# Reading the interface between a minibinder and a ribosomal subunit interface protein

The target, a ribosomal subunit interface protein from unclassified Betaproteobacteria: MDLPLQITWRGIARSEGLEAAIREKAAKLQQLYERIVRCKVVVELAGRHKNQGNPYVVRVELKLPGSDITASGEHSEDVRVALRDAFEAARRRLQDFARGQRDAA

The starting minibinder, 74 residues long: MPRRLTRRERRTIRRVYEEVFEAGEGEQDELVRALDRLYRAGISLRLYRALFAAYQASNGSFDDFLDEVERALA

Folding the sequences together gives this model.
């Protein structure tokens, strides 16, 4: 059964290609830890006055048994780079969580 | 053969439907809040995922929502 995945678009129209990329990356996280309860991804084009020339940021939120992980990359001028970095950060946090679970057993 | 729902599962499915579609506006965030609460209260990950899948697949009627949960659990 597929991982429950929410995608929220803020300041940017949804894209089928980007949705497919997000689903693929979320599926890889599920392969790493099959007990992920839900994944939420926020894709944001910043409309604030302090944009710093790098307007895209992606946040990945994972609900786990007994815990939650939130990870994001730095703002980027390329939304696909922001997406990659956010999921890499989420993967590292997820690996740390999984290691902590084993140590506590 | 389709897996038959238990009475407890039927009550849970009904409760989710009532909260999200009858008392709420049918929004995904409402579903997720209900599911997260139920997961803390002890529903299985399998039922959690089935309810989420049914929300995405159903036409909004209770009978269709119930059918979609049964399909997801099969």
């Amino acid at each position: 059964m597929d991982l429950p995945l929410q995608i929220t678009w803020r300041g940017i129209a949804r894209s089928e290609g980007l949705e497919a990329a997000i689903r693929e990356k979320a599926a890889k996280l599920q392969q790493l830890y099959e007990r992920i309860v839900r994944c939420k991804v926020v894709v944001e084009l910043a409309g604030r006055h302090k944009n710093q020339g790098n307007p895209y940021v992606v946040r990945v939120e994972l609900k786990l048994p007994g815990s939650d992980i939130t990870a994001s990359g730095e703002h980027s001028e390329d939304v696909r780079v922001a997406l990659r970095d956010a999921f890499e950060a989420a993967r590292r946090r997820l690996q740390d969580f999984a290691r902590g679970q084993r140590d506590a057993a | 053969m389709p897996r038959r729902l238990t009475r407890r599962e039927r009550r849970t499915i009904r409760r989710v439907y009532e909260e999200v579609f009858e008392a709420g506006e049918g929004e995904q965030d409402e579903l997720v809040r209900a599911l997260d609460r139920l997961y803390r209260a002890g529903i299985s990950l399998r039922l959690y995922r089935a309810l989420f899948a049914a929300y995405q697949a159903s036409n909004g009627s209770f009978d269709d929502f119930l059918d979609e949960v049964e399909r997801a659990l099969a």

Helices 2 and 3 of the binder face a site made mostly of strands and loops, including target residues M1 to Q6, E34 to R38, and K63. All structures and binding outcomes here are computational estimates, and none has been measured. Each mutant is made from and compared with the reference, meaning the best design so far. Edits always refer to the binder.

## 1. R40D

R40, on binder helix 2, lies close to the target's K63. Is the R40D mutant a poorer binder than the starting design?

No, it is predicted to be a far better one, and it becomes the reference. D40 forms a salt bridge with K63. Turning repulsion between positive charges into attraction probably outweighs the contacts that binder V32 and Y48 lose with target R38.

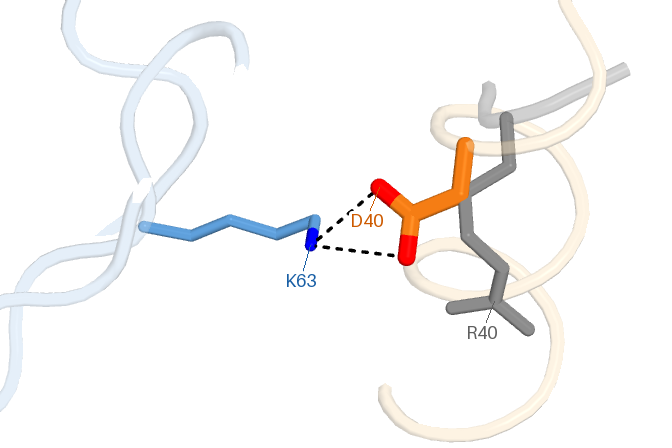
R40D beside target K63, with the old side chain gray, the new one orange and the target blue. The close-ups each come from a single predicted structure, whose polar contacts are dashed; only those that persist from model to model count as bonds in the text.

## 2. Q28E

Q28, also on helix 2, rests against target Q6. Would Q28E be a step backward?

No, the prediction is more like standing still, so the reference stays. E28 only grazes Q6, while binder V32 regains contact with target R38. The added charge appears to find no partner.

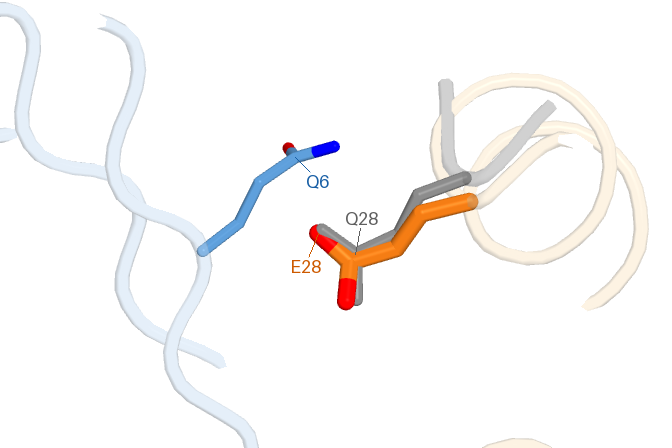
Q28E beside target Q6.

## 3. Q28E/I43M/F62L

Binder Q28 touches target Q6, whereas I43 in a loop and F62 on helix 4 have no lasting contact with the target. In which direction, if any, does Q28E/I43M/F62L move binding?

Upward: predicted binding improves, and all three edits enter the reference. E28 hydrogen-bonds to Q6, binder V32 and Y48 recover contacts with target R38, and binder A50 meets target M1. M43 and L62 still make no stable contact. Since Q28E alone changes little, they may help indirectly, but no single edit can take the credit.

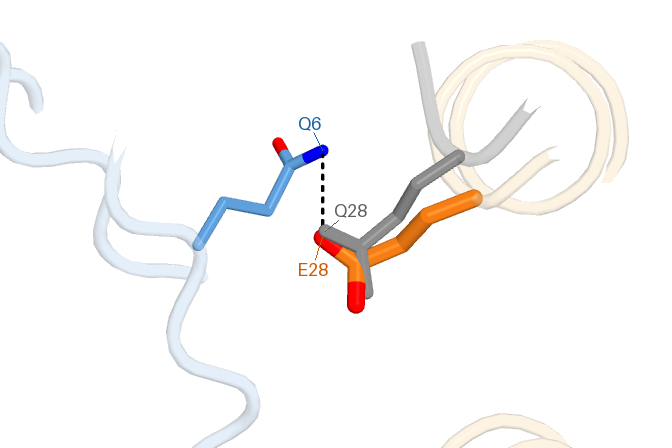
The Q28E edit of this mutant, with target Q6.

## 4. R49Y

R49, on helix 3, touches target M1 and P4 and hydrogen-bonds to the backbone of target E34 and I36. Is R49Y likely to reinforce the interaction?

Yes, it is predicted to, and this mutant becomes the reference. Y49 keeps a backbone hydrogen bond to I36 and lies against target M1, D2, L3, P4 and V37, although binder A50 loses its hold on M1. A broad ring probably covers this largely nonpolar patch better than a flexible, charged chain.

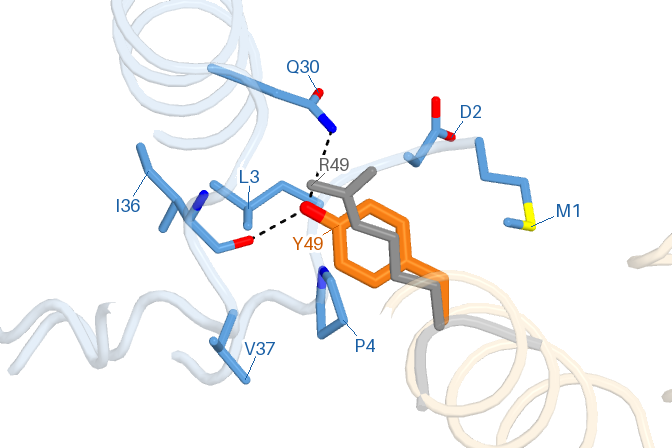
R49Y among target M1 to P4, Q30, I36 and V37.

## 5. Y39L/R46S/F52A

Y39 on helix 2 contacts target V37. On helix 3, R46 brushes target M1, and F52 rests on target P4 and Q6. Is Y39L/R46S/F52A a poorer binder than the reference?

Yes, a far poorer one by prediction. It cannot be placed reliably on the target, so its contacts are unknown. Losing both aromatic rings is a plausible cause, though the edits cannot be separated.

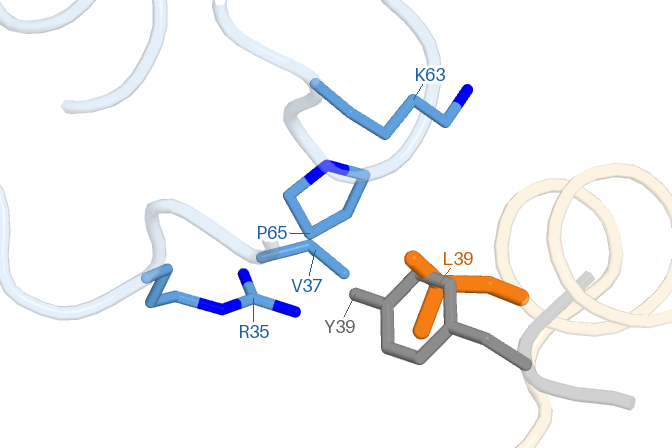
Y39L with target R35, V37, K63 and P65.

## 6. R46W

Binder R46 scarcely reaches target M1. Would R46W set this binder back?

No, computed binding stays about level, and R46 is retained. W46 does settle against M1, but extra contact with a potentially mobile chain end may be worth little.

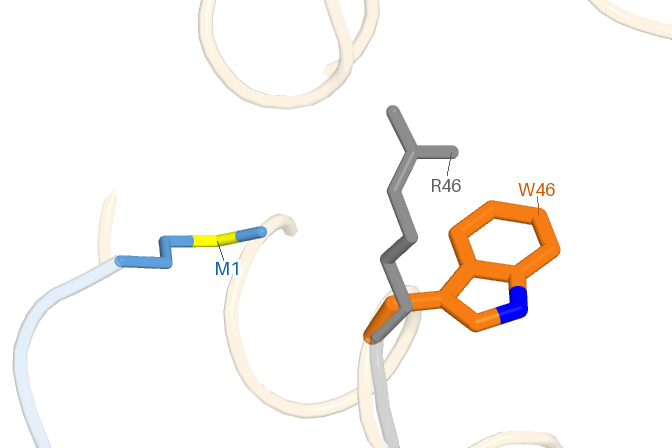
R46W beside target M1.

## 7. Y39M

The ring of binder Y39 lies against target V37. Which way, if either, does binding shift with Y39M?

Downward: modelled binding deteriorates. M39 hardly meets V37, and the binder also loses the D29 hydrogen bond to target Q6, the D40 salt bridge to target K63 and the Y48 contact with target R38. The rigid ring may help seat the wider interface in a way that flexible methionine cannot.

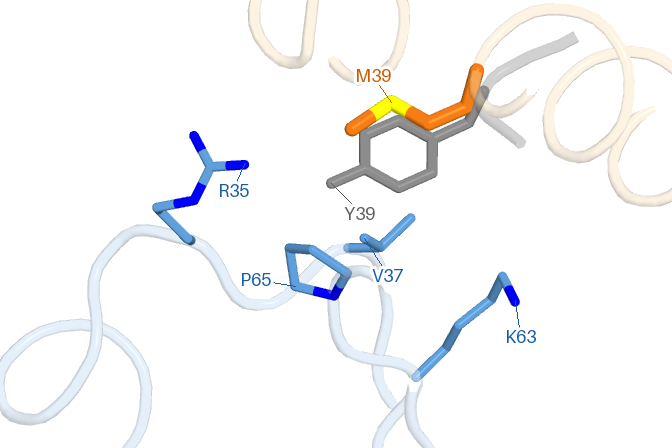
Y39M with target R35, V37, K63 and P65.

## 8. Y39E/F52Y/A72F

Binder Y39 touches target V37, F52 touches target P4 and Q6, and A72 on helix 4 skims target M1. Is Y39E/F52Y/A72F likely to strengthen the interaction?

No, it is predicted to undermine it severely. E39 keeps V37 and forms a salt bridge with target K63, while F72 still only skims M1. Y52 keeps P4 but trades Q6 for a hydrogen bond to the backbone of target L5, and binder E28 loses its bond to Q6. The new polar contacts may not repay the loss of the Y39 ring and the looser hold on Q6.

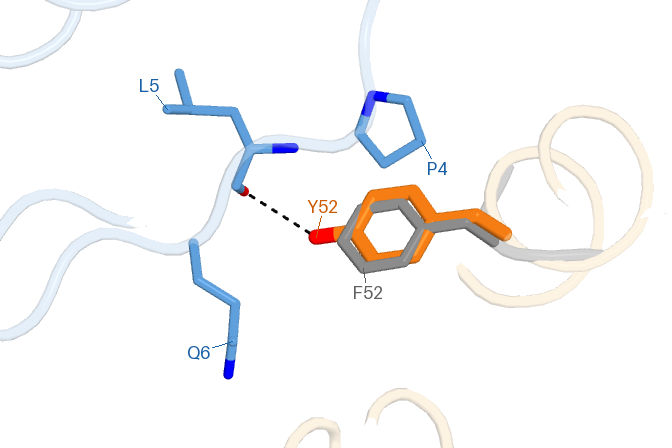
F52Y with target P4, L5 and Q6.

## 9. Y49G

Binder Y49 spans target M1 to P4 and V37 and bonds to the backbone of target I36. Does Y49G make a poorer binder than the reference?

Yes, predicted binding is far weaker. G49 retains only a glancing contact with P4. Removing the side chain probably leaves the patch uncovered, and glycine may also loosen helix 3.

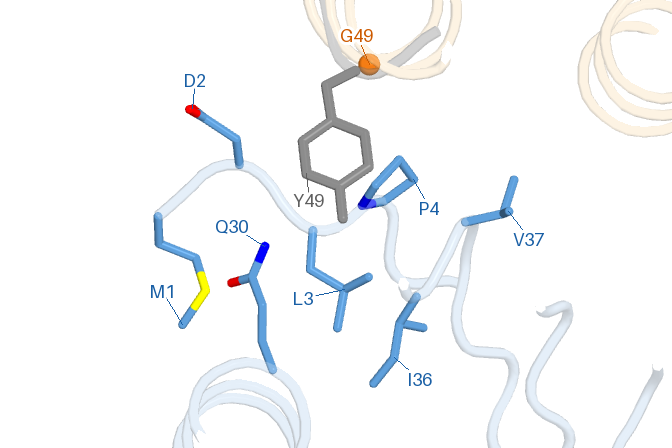
Y49G among target M1 to P4, Q30, I36 and V37.

## 10. E28D/Y49E/F52M

Binder E28 hydrogen-bonds to target Q6, Y49 covers the patch around target P4, and F52 touches both P4 and Q6. Would E28D/Y49E/F52M be a step backward?

Yes, computed binding worsens greatly, and no dependable bound arrangement emerges. A carboxylate seems ill suited to the surface that Y49 covers, but the shorter acid at 28 and the missing ring at 52 could also contribute.

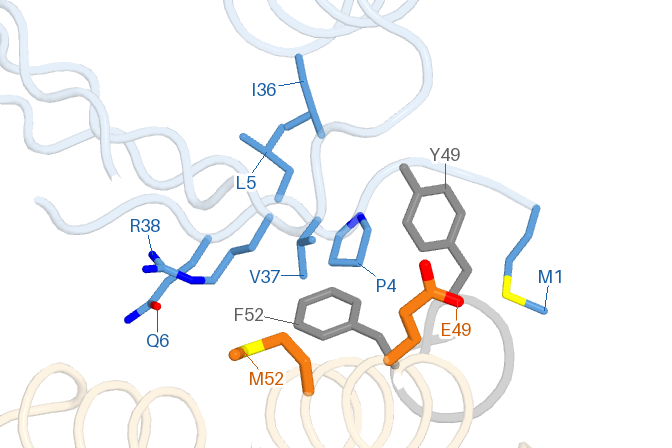
Y49E and F52M with target M1, P4 to Q6, and I36 to R38.

## 11. Y48H

Y48, on helix 3, sits against target P4, V37 and R38. What is the direction of any change in binding with Y48H?

Steeply downward, according to the prediction. H48 keeps only V37. Its smaller, more polar ring seems unable to bridge P4 and the strand carrying V37 and R38.

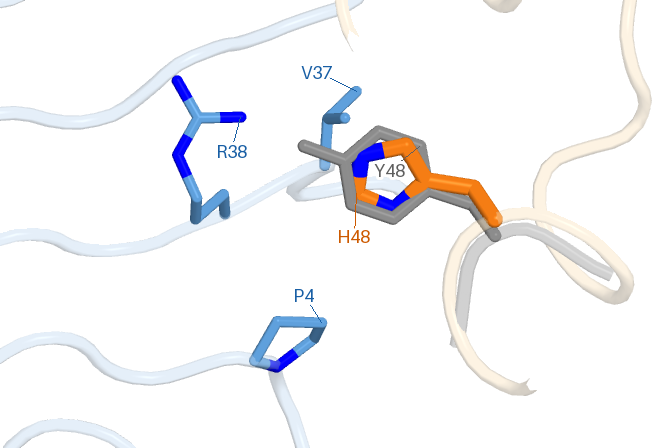
Y48H with target P4, V37 and R38.

## 12. D36E

D36, on helix 2, forms a salt bridge with target R38 and touches target K63. Is the interaction likely to be reinforced by D36E?

No, it is expected to be badly undermined. E36 keeps both contacts, and only the packing of binder V32 against R38 is lost. The longer acid may fit awkwardly, but the contacts do not explain so large a drop.

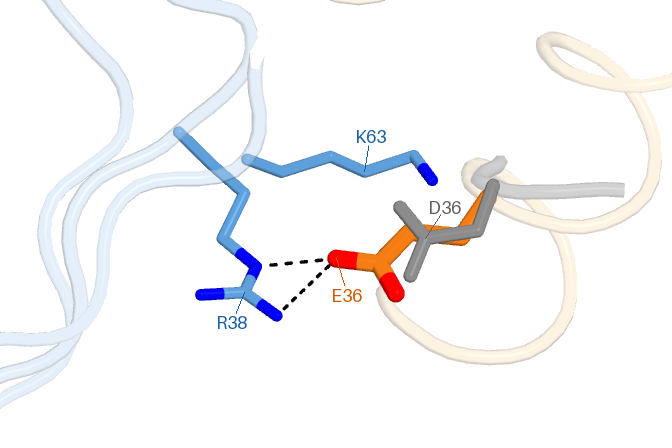
D36E with target R38 and K63.

## 13. Y48L

Binder Y48 reaches across target P4, V37 and R38. Is the Y48L mutant a poorer binder than the reference?

Yes, it is modelled as far poorer. L48 touches only P4. Binder D36 gains packing against R38, but Y49 loses V37 and E28 loses its bond to target Q6. Together with histidine, leucine suggests that this position needs tyrosine's reach, and that a small ring or nonpolar character is not enough.

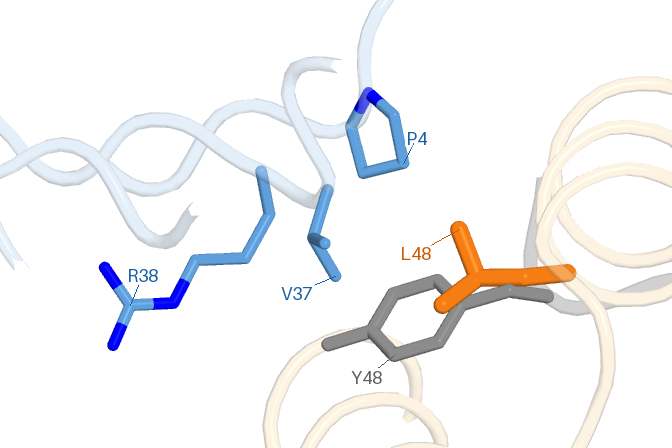
Y48L with target P4, V37 and R38.

## 14. V32L/Y49W/F52Y

V32 on helix 2 contacts target Q6 and R38, Y49 covers target M1 to P4 and V37, and F52 meets P4 and Q6. Would V32L/Y49W/F52Y be a setback?

Yes, predicted binding worsens sharply. L32 trades R38 for target K40. W49 packs against just M1 and P4, and its backbone bond moves from target I36 to V37. Y52 leaves Q6 and bonds to the backbone of target L5. Binder Y39 gains target P65, while E28 loses its bond to Q6. The larger side chains may together shift the fit.

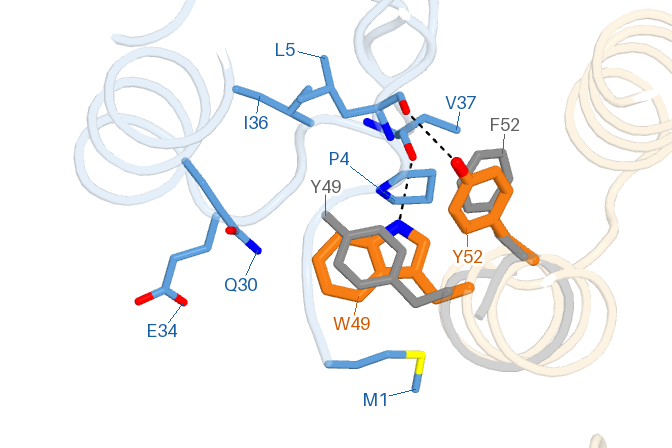
Y49W and F52Y with target M1, P4, L5, Q30, E34, I36 and V37.

## 15. D36E/R46T/A50K

Binder D36 pairs with target R38 and touches target K63, while R46 and A50 on helix 3 just reach target M1. Which way, if at all, does D36E/R46T/A50K move binding?

Downward: computed binding deteriorates greatly, and the mutant's position on the target is uncertain. D36E is very costly alone and may be explanation enough, so little can be concluded about the other edits.

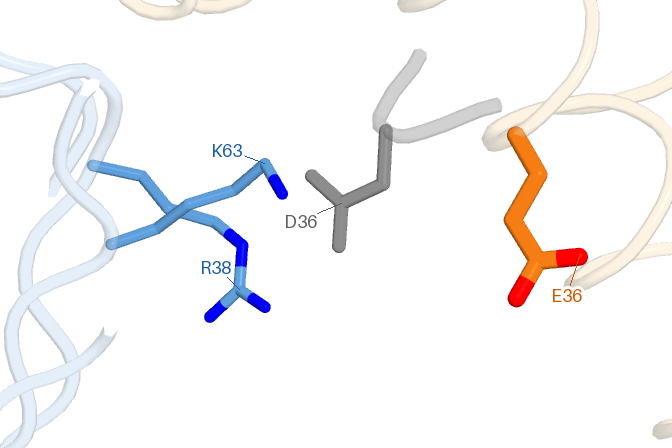
D36E laid onto the reference's pose, with target R38 and K63.

## 16. Y39E/Y49R/A72L

Binder Y39 rests on target V37, Y49 spreads over target M1 to P4 and V37, and A72 grazes M1. Is Y39E/Y49R/A72L likely to reinforce the interaction?

No, it is predicted to weaken it greatly. E39 touches target P65 instead of V37, and L72 rests against M1. R49 bonds to the backbone of target E34 and I36 but packs only against M1 and P4. Undoing the favorable R49Y probably accounts for part of the loss, and removing the Y39 ring may add to it.

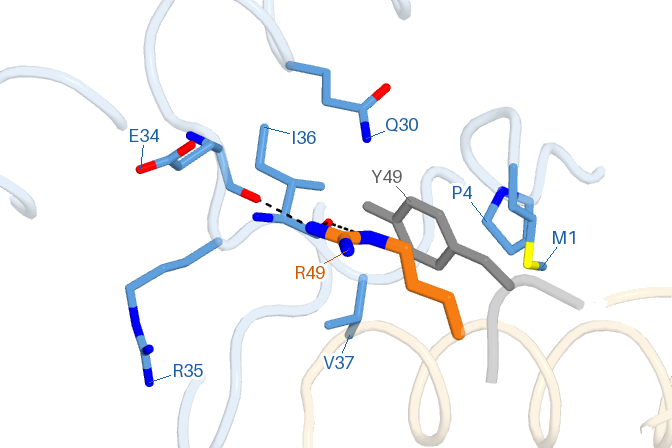
Y49R with target M1, P4, Q30 and E34 to V37.

## What this target wants from a binder

The best design is mutant 4, which carries Q28E/R40D/I43M/R49Y/F62L and is predicted to bind far better than the start.

Its sequence: MPRRLTRRERRTIRRVYEEVFEAGEGEEDELVRALDRLYDAGMSLRLYYALFAAYQASNGSLDDFLDEVERALA

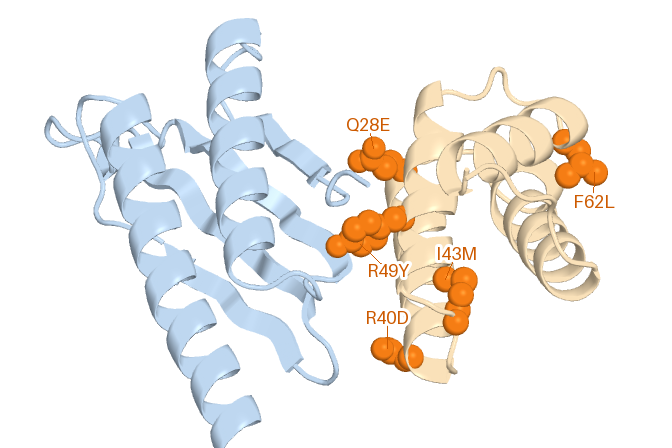
The final complex, with the target pale blue, the binder pale orange and the side chains that differ from the start as orange spheres.

On binder helix 2, the predictions favor aspartates at 36 and 40, paired with target R38 and K63, and tyrosine at 39 against target V37. Binder E28, D29 and V32 gather around target Q6, although glutamate at 28 brings no clear gain alone.

On helix 3, they favor aromatic rings around target P4. Binder Y48 reaches across to target V37 and R38, and Y49 covers the target's first residues while bonding to its I36 backbone. Binder L45 and F52 complete this nonpolar face, though L45 is never edited and F52 changes only alongside other edits.

The predictions argue against a positive charge at binder position 40, a longer acid at 36, and smaller side chains in place of the tyrosines at 39, 48 and 49. Extra bulk at 46 offers no evident benefit.